The starting design was an antibody Fv modelled against the UPF0102 protein SAMN00808754_1232, with VL lying mainly along a positively charged helix and VH reaching over neighboring strands and loops. Nothing was measured in a lab: every structure and every effect on binding was computed. Residues are numbered sequentially along each chain, not by an antibody scheme.

Target: MNCGRRQKGWQGEEVAATFLKEQGYHLRERNFRCPLGEIDIVAEEGGEIVFIEVRTRSSSAFGLPQESIDFRKQNRLRRLASFYLKQRKLHGQPCRFDVVAVLLNGQGRVARIELIRGAF

Starting design: VH: EVQLVESGGGLVQPGGSLRLSCAASGFTFSKYWMSWVRQAPGKGPEWVANISGRSYSIHYVDSVKGRFTISRDNAKNSLYLQMNSLRAEDTAVYYCARLGGIGNPEDYWGQGTLVTVSS VL: DIQMTQSPSSLSASVGDRVTVTCRASEFIDDHLNWYQQKPGKAPKVLIYAADKLQSGVPSRFSGSGSGTDFTLTISSLQPEDFATYYCQQELIFIVTFGQGTKLEIK

A model of the two together, with the target as the first chain:
Amino acid sequence: MNCGRRQKGWQGEEVAATFLKEQGYHLRERNFRCPLGEIDIVAEEGGEIVFIEVRTRSSSAFGLPQESIDFRKQNRLRRLASFYLKQRKLHGQPCRFDVVAVLLNGQGRVARIELIRGAF
Amino acid sequence: EVQLVESGGGLVQPGGSLRLSCAASGFTFSKYWMSWVRQAPGKGPEWVANISGRSYSIHYVDSVKGRFTISRDNAKNSLYLQMNSLRAEDTAVYYCARLGGIGNPEDYWGQGTLVTVSS
Amino acid sequence: DIQMTQSPSSLSASVGDRVTVTCRASEFIDDHLNWYQQKPGKAPKVLIYAADKLQSGVPSRFSGSGSGTDFTLTISSLQPEDFATYYCQQELIFIVTFGQGTKLEIK
């Protein structure tokens, strides 16, 4: 889906996908959708299925604050992961949730990428 | 044959500390989430903590946050629970359990080790 | 947290009876519900996983049903070895919650 505001998010996700491949992740899927919502990236790394949330941030604040995903979003992502594993017949596979924070500078260019393994 | 053997339980005074250990065998330990589950006398089981295969993800029940630390040593096939600032309500049999992925139960449990917190 | 409420808390029954135990989740958990049996001095043992799937080695007189928030464990013809405490458990969101248990006693 490449309409309007979501097109900006695609550039952050493309940056994250490239970064993750460089970190040794094997990408399985991008933008998995179901009635419960959407998972930005699903990958394999270290023998685990990894569900990845990509967050794109302006660098207007000092450094990257530790930004937690709120409990409601965390729980929704866990339910989405359950759905994904069931639909892909991956029950019993170990899994985790990672966050990739893509920090943009004032010109919209990538200033920093941060990977948080096992964020929640 | 999957085996989980807990040790390190005992009698301790309130405010004291104990370290529980669980020796695992018969499966590829580093690939599985592991859990500690406790059961107070006359009560149902209560999940205490879990830890992912490479320790990237760790969760605790609220009542033990800041007091208990789950850890693992994959080279030794061992799971640990460091329990500090123990309270009477922590009295229970503590089980080591193997957790499958989402949608799978704790399919193998140890025999349990008793922790008694009493003055 | 997702709370699991079992009913009844205790039940007396005779060998051969059909027994039903219920479990209600405080939130929608789809089919992420397991049933355990526990005998005194032993660790819990899985009977049913994914709401209605029989664990290997468990007798076919045990069955599970339900989805969403309301679940049932049924023993079709009670045997002497079935007198135990039964627990439901949810594991939808990596945070595991058990019901308080149903003690099944011989009448």

In CDR-L1, VL Glu27 formed a salt bridge with target Arg79, and VL Asp30 and Asp31 paired with target Lys86. In CDR-L3, VL Leu92, Ile93 and Phe94 rested against target Arg79, Arg78 and the strand carrying Cys95 and Phe97. VH Ile102 of CDR-H3 lay between that strand and the helix. In CDR-H2, VH Arg54 paired with target Glu45, and VH Tyr56 covered target Arg96 and Arg117.

The first variant changed VH glycine 103 to glutamate, and its predicted effect on binding was strongly unfavorable. This CDR-H3 glycine had made no steady contact, yet the variant could not be docked with confidence. The loop may need glycine's small size or backbone freedom.

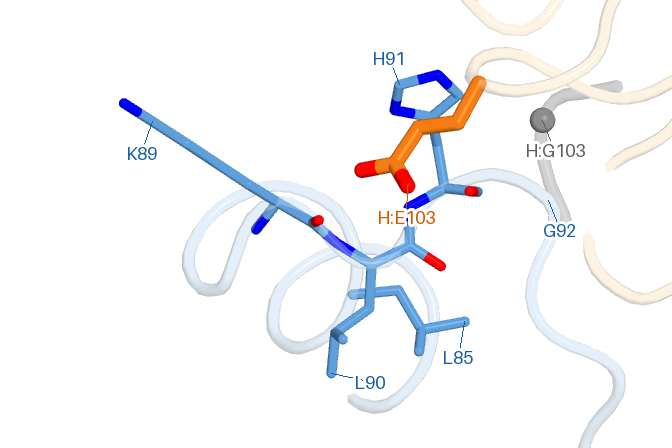
VH glycine 103 to glutamate, overlaid on the earlier pose near target Leu85, His91 and Gly92, with the old side chain gray, the new one orange and the target blue. Here and below, any dashes link polar atoms that lie close in one sampled model; the text counts only contacts that most of the models share.

Changing VH glycine 101 to glutamate gave a severely compromised binder in the model. The glycine had only grazed target Gly92 and Gln93, and no reliable pose remained. A long, charged side chain probably fitted poorly where the two loops approached.

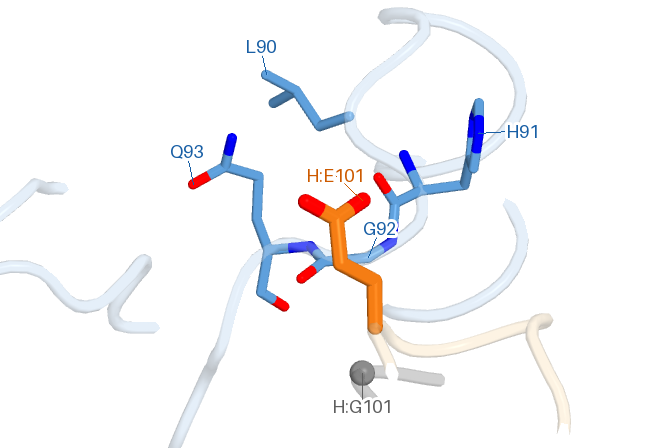
VH glycine 101 to glutamate, overlaid on the earlier pose near target Gly92 and Gln93.

With VL histidine 32 changed to aspartate, predicted binding was enhanced. The aspartate kept the histidine's hydrogen bond to target Ser82 and added a salt bridge to Lys86, plausibly a good use of negative charge beside a basic helix. Elsewhere, VH Arg54 gained a salt bridge to target Glu48, and VH Ile102 and Asn104 picked up packing against target Lys86 and Gly92, respectively. This became the working design.

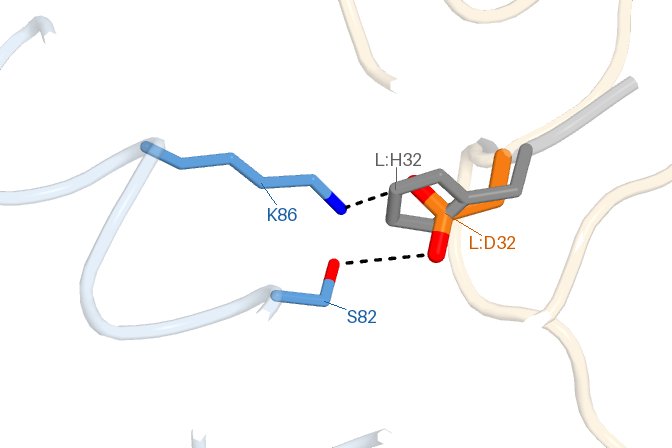
VL histidine 32 to aspartate, with target Ser82 and Lys86.

Next came VH tyrosine 56 to glutamine together with VH isoleucine 102 to glutamine, and the computed effect was very unfavorable. The tyrosine had covered target Arg96 and Arg117, while the isoleucine had touched Ser82 and Lys86 and shared a backbone hydrogen bond with Gly92. The variant had no dependable pose. Making two packing residues polar may have been costly, but their shares could not be separated.

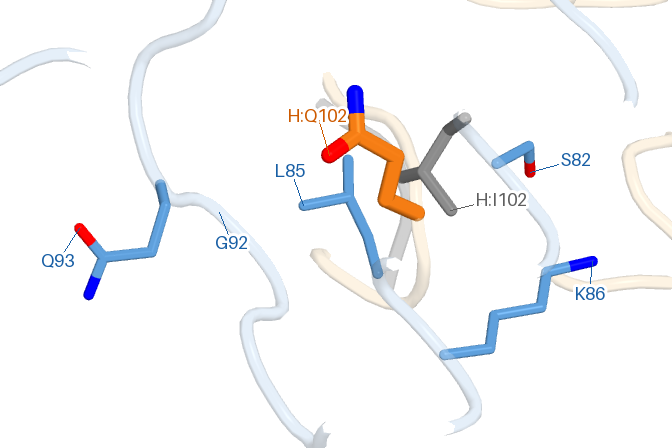
VH isoleucine 102 to glutamine, with target Ser82, Lys86 and Gly92.

The variant with VL isoleucine 93 to leucine was predicted to bind about as well as the working design. The isoleucine had made a backbone hydrogen bond to target Arg78 and nestled against Ala81, Ser82, Cys95 and Phe97. Leucine touched Arg78, Cys95 and Phe97, apparently enough for this largely nonpolar patch. Isoleucine stayed.

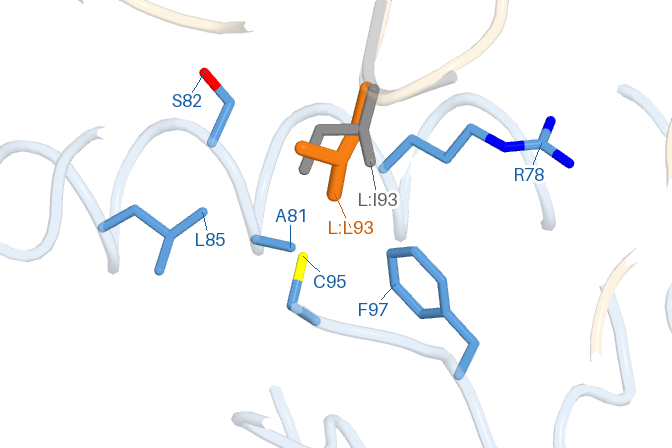
VL isoleucine 93 to leucine, with target Arg78, Cys95 and Phe97.

With VL isoleucine 93 changed to histidine, expected binding fell sharply. No convincing complex emerged. Since leucine had been tolerated, the patch between helix and strand seemed to prefer an aliphatic side chain to a polar ring.

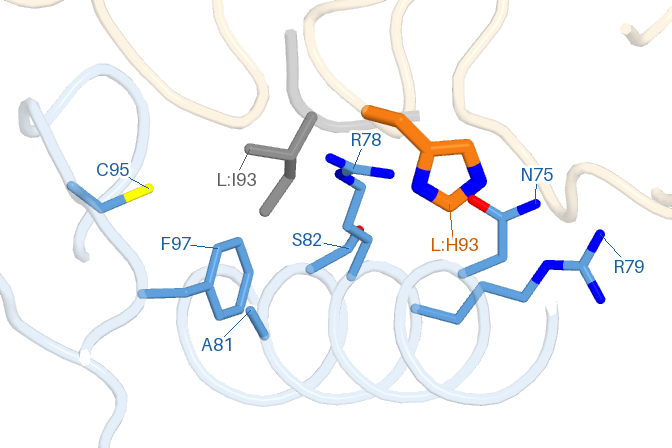
VL isoleucine 93 to histidine, overlaid on the earlier pose near target Ala81, Cys95 and Phe97.

Pairing VH asparagine 104 to leucine with VL leucine 92 to serine had a strongly unfavorable predicted effect. The asparagine had rested on target Gly92, and the original leucine on Asn75, Arg78 and Arg79. The pose became uncertain. Serine would cover much less of the helix, though either edit could have been responsible.

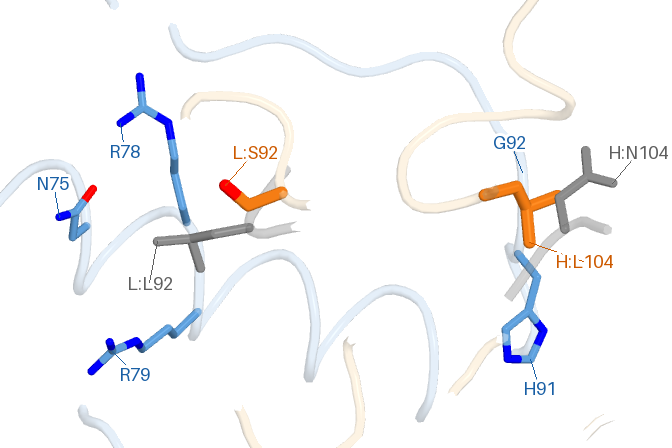
VL leucine 92 to serine and VH asparagine 104 to leucine, overlaid on the earlier pose near target Arg78, Arg79 and Gly92.

Changing VH asparagine 104 to histidine yielded a modelled binder equivalent to the working design. Histidine lay against target Gly92 just as asparagine had, suggesting some latitude here. VH His59 also gained contact with target Phe120, without a net benefit. The edit was not kept.

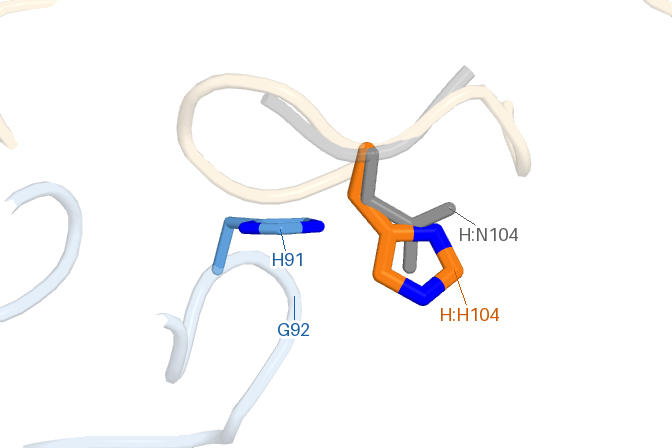
VH asparagine 104 to histidine, with target His91 and Gly92.

With VL leucine 92 changed to lysine, predicted binding was greatly reduced, and the Fv found no trustworthy placement. Leucine can lie along the hydrocarbon stems of arginines, whereas lysine would bring a positive charge toward target Arg78 and Arg79. Repulsion and poorer packing were both plausible causes.

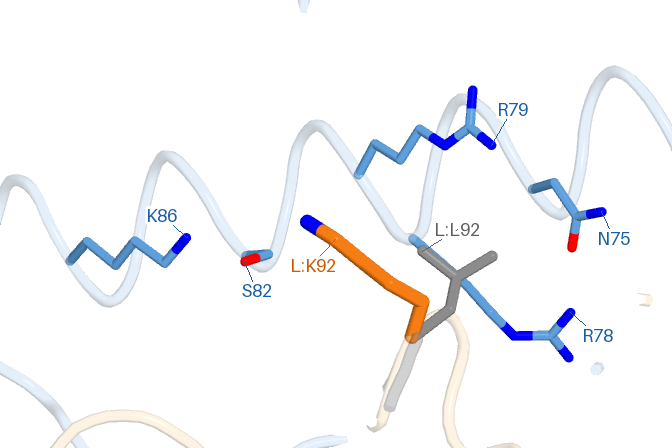
VL leucine 92 to lysine, overlaid on the earlier pose near target Asn75, Arg78 and Arg79.

The combination of VH tyrosine 56 to leucine and VL phenylalanine 94 to tyrosine had a favorable computed effect. Leucine still covered target Arg96 and Arg117, so a ring seemed unnecessary there. The phenylalanine had touched target Cys95 and Phe97; the new tyrosine kept the Cys95 contact and hydrogen-bonded to its backbone, presumably through the added hydroxyl. VH Trp33 lost its own bond to that backbone, and VH His59 gained contact with target Phe120. Neither edit was tested alone, and both entered the working design.

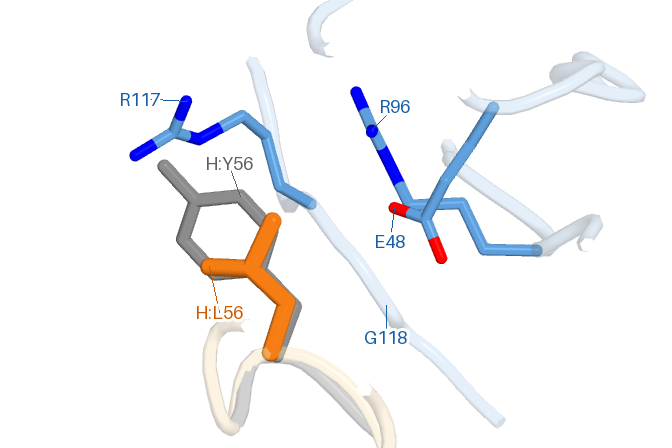
VH tyrosine 56 to leucine, with target Arg96 and Arg117.

The variant combining VH arginine 54 to lysine with VH glycine 103 to glutamate was predicted to be a much poorer binder. Arginine had bridged to target Glu45 and Glu48, but lysine merely brushed Gly46. The glutamate pressed against target Lys86 and His91, the pose shifted, and VH His59 left target Phe120. The lost salt bridges may have mattered, but this glutamate had already been damaging by itself.

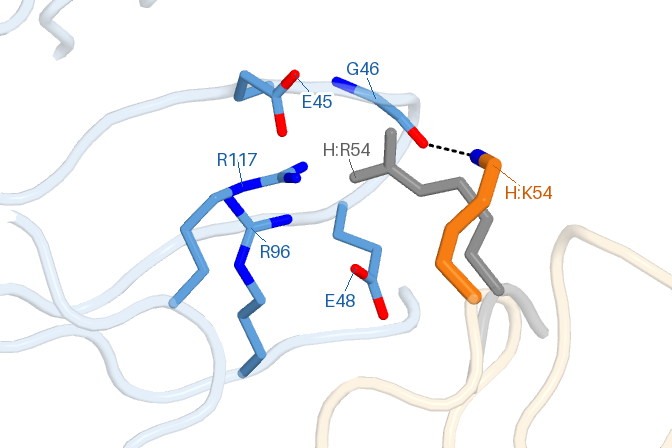
VH arginine 54 to lysine, with target Glu45, Gly46 and Glu48.

With VH tryptophan 33 changed to alanine and VH glycine 53 to isoleucine, modelled binding was enhanced. The CDR-H1 tryptophan had by then only skimmed target Glu48, Pro94 and Cys95, and alanine made no steady contact. Isoleucine, where glycine had made no lasting contact, settled against target Gly47, Glu48 and Pro94. Removing the large ring may have made room for it. The gain came despite VH Arg54 losing its bridge to target Glu48 and VL Tyr94 its packing on target Cys95. Both edits were carried forward.

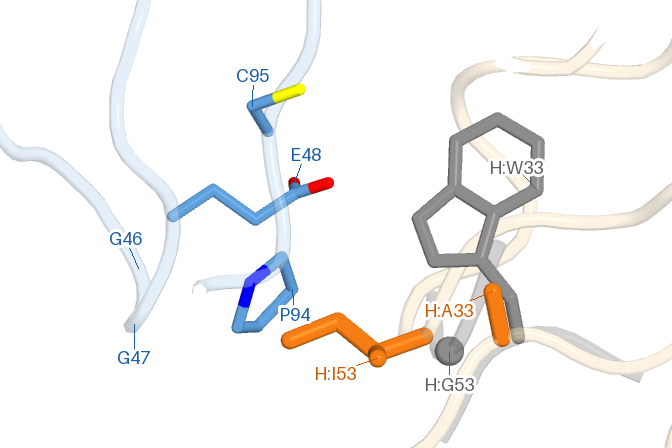
VH glycine 53 to isoleucine and VH tryptophan 33 to alanine, with target Gly47, Glu48 and Pro94.

Changing VH glycine 101 to aspartate and VL tyrosine 94 back to phenylalanine had a very unfavorable predicted effect. Where glycine had hardly met the target, aspartate touched His91 and hydrogen-bonded to the Gly92 backbone, but VH Ile102 lost its own bond to that residue. Phenylalanine gave up the bond to target Cys95 and made only glancing contacts. Either loss could have contributed.

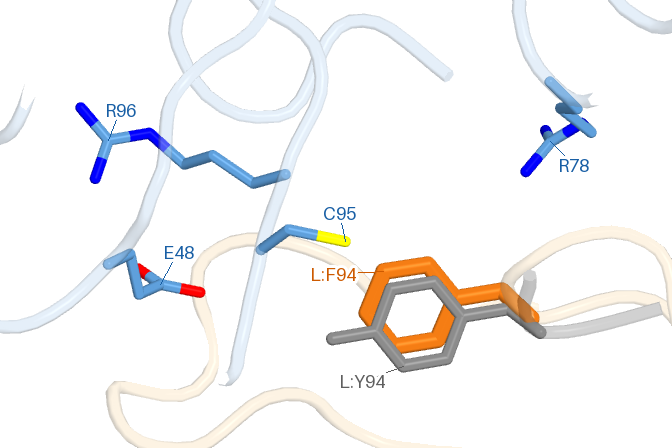
VL tyrosine 94 to phenylalanine, with target Arg78, Cys95 and Arg96.

The variant with VH isoleucine 102 to arginine and VL isoleucine 93 to arginine came out as a badly compromised binder in the prediction, with no credible pose. Both isoleucines had packed against the target helix around Ser82. Long, positive side chains near target Arg78 and Lys86 probably suited neither the space nor the charge, although neither edit was isolated.

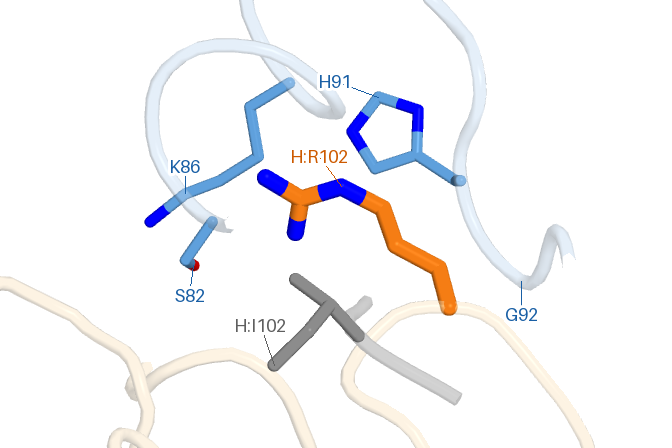
VH isoleucine 102 to arginine, overlaid on the earlier pose near target Ser82, Lys86 and Gly92.

With VH leucine 56 changed to aspartate and VH asparagine 104 to serine, expected binding was reduced. Aspartate replaced packing on target Arg96 and Arg117 with salt bridges to both, but also sat near the like-charged Glu48. Serine kept only faint contact with target Gly92. The new bridges apparently did not repay the repulsion or the lost packing at one or both sites.

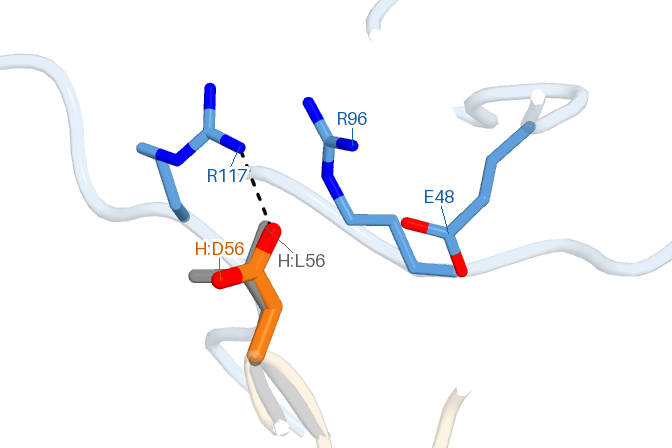
VH leucine 56 to aspartate, with target Glu48, Arg96 and Arg117.

Combining VH serine 52 to tyrosine with VH histidine 59 to aspartate had a strongly unfavorable computed effect. In CDR-H2, the serine had just reached target Glu48, while the histidine had hydrogen-bonded to Arg78 and leaned on Phe120. No well-defined pose survived. Tyrosine may have crowded the interface, or aspartate may have been a poor substitute for the ring.

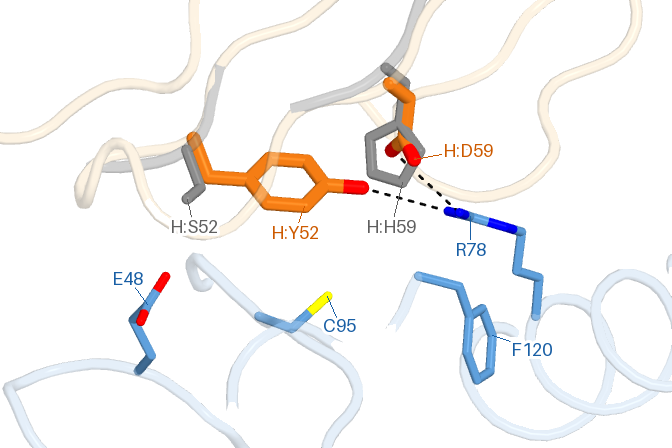
VH histidine 59 to aspartate and VH serine 52 to tyrosine, with target Glu48, Arg78 and Phe120.

The best design overall carried VH Ala33, Ile53 and Leu56 with VL Asp32 and Tyr94. It had a confidently modelled interface and was predicted to bind far better than the start.

Final design: VH: EVQLVESGGGLVQPGGSLRLSCAASGFTFSKYAMSWVRQAPGKGPEWVANISIRSLSIHYVDSVKGRFTISRDNAKNSLYLQMNSLRAEDTAVYYCARLGGIGNPEDYWGQGTLVTVSS VL: DIQMTQSPSSLSASVGDRVTVTCRASEFIDDDLNWYQQKPGKAPKVLIYAADKLQSGVPSRFSGSGSGTDFTLTISSLQPEDFATYYCQQELIYIVTFGQGTKLEIK

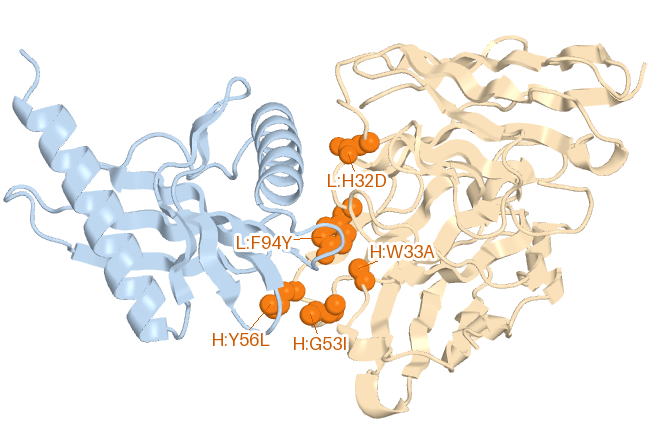
The final complex, with the target pale blue, the binder pale orange and the side chains that differ from the start as orange spheres.

For this target, the predictions favor acidic residues at VL 27 and 30 to 32, facing the helix's Arg79 and Lys86, with the direct evidence coming from VL Asp32. They favor aliphatic side chains against the same helix: leucine at VL 92, isoleucine or leucine at VL 93, and probably isoleucine at VH 102. On the strands and loops, the preferred arrangement has VL Tyr94 bonding to the target's Cys95 backbone, VH Leu56 covering target Arg96 and Arg117, and VH Ile53 on target Pro94, accompanied by a small residue at VH 33. VH Arg54 and His59 seem worth keeping for target Glu45 and Phe120, though neither was varied alone.

The predictions argue against acidic replacements for the glycines at VH 101 and 103, and against polar or positive side chains at the aliphatic positions. They also caution against matching charges by reflex, since a variant could gain salt bridges and still be predicted to bind less well.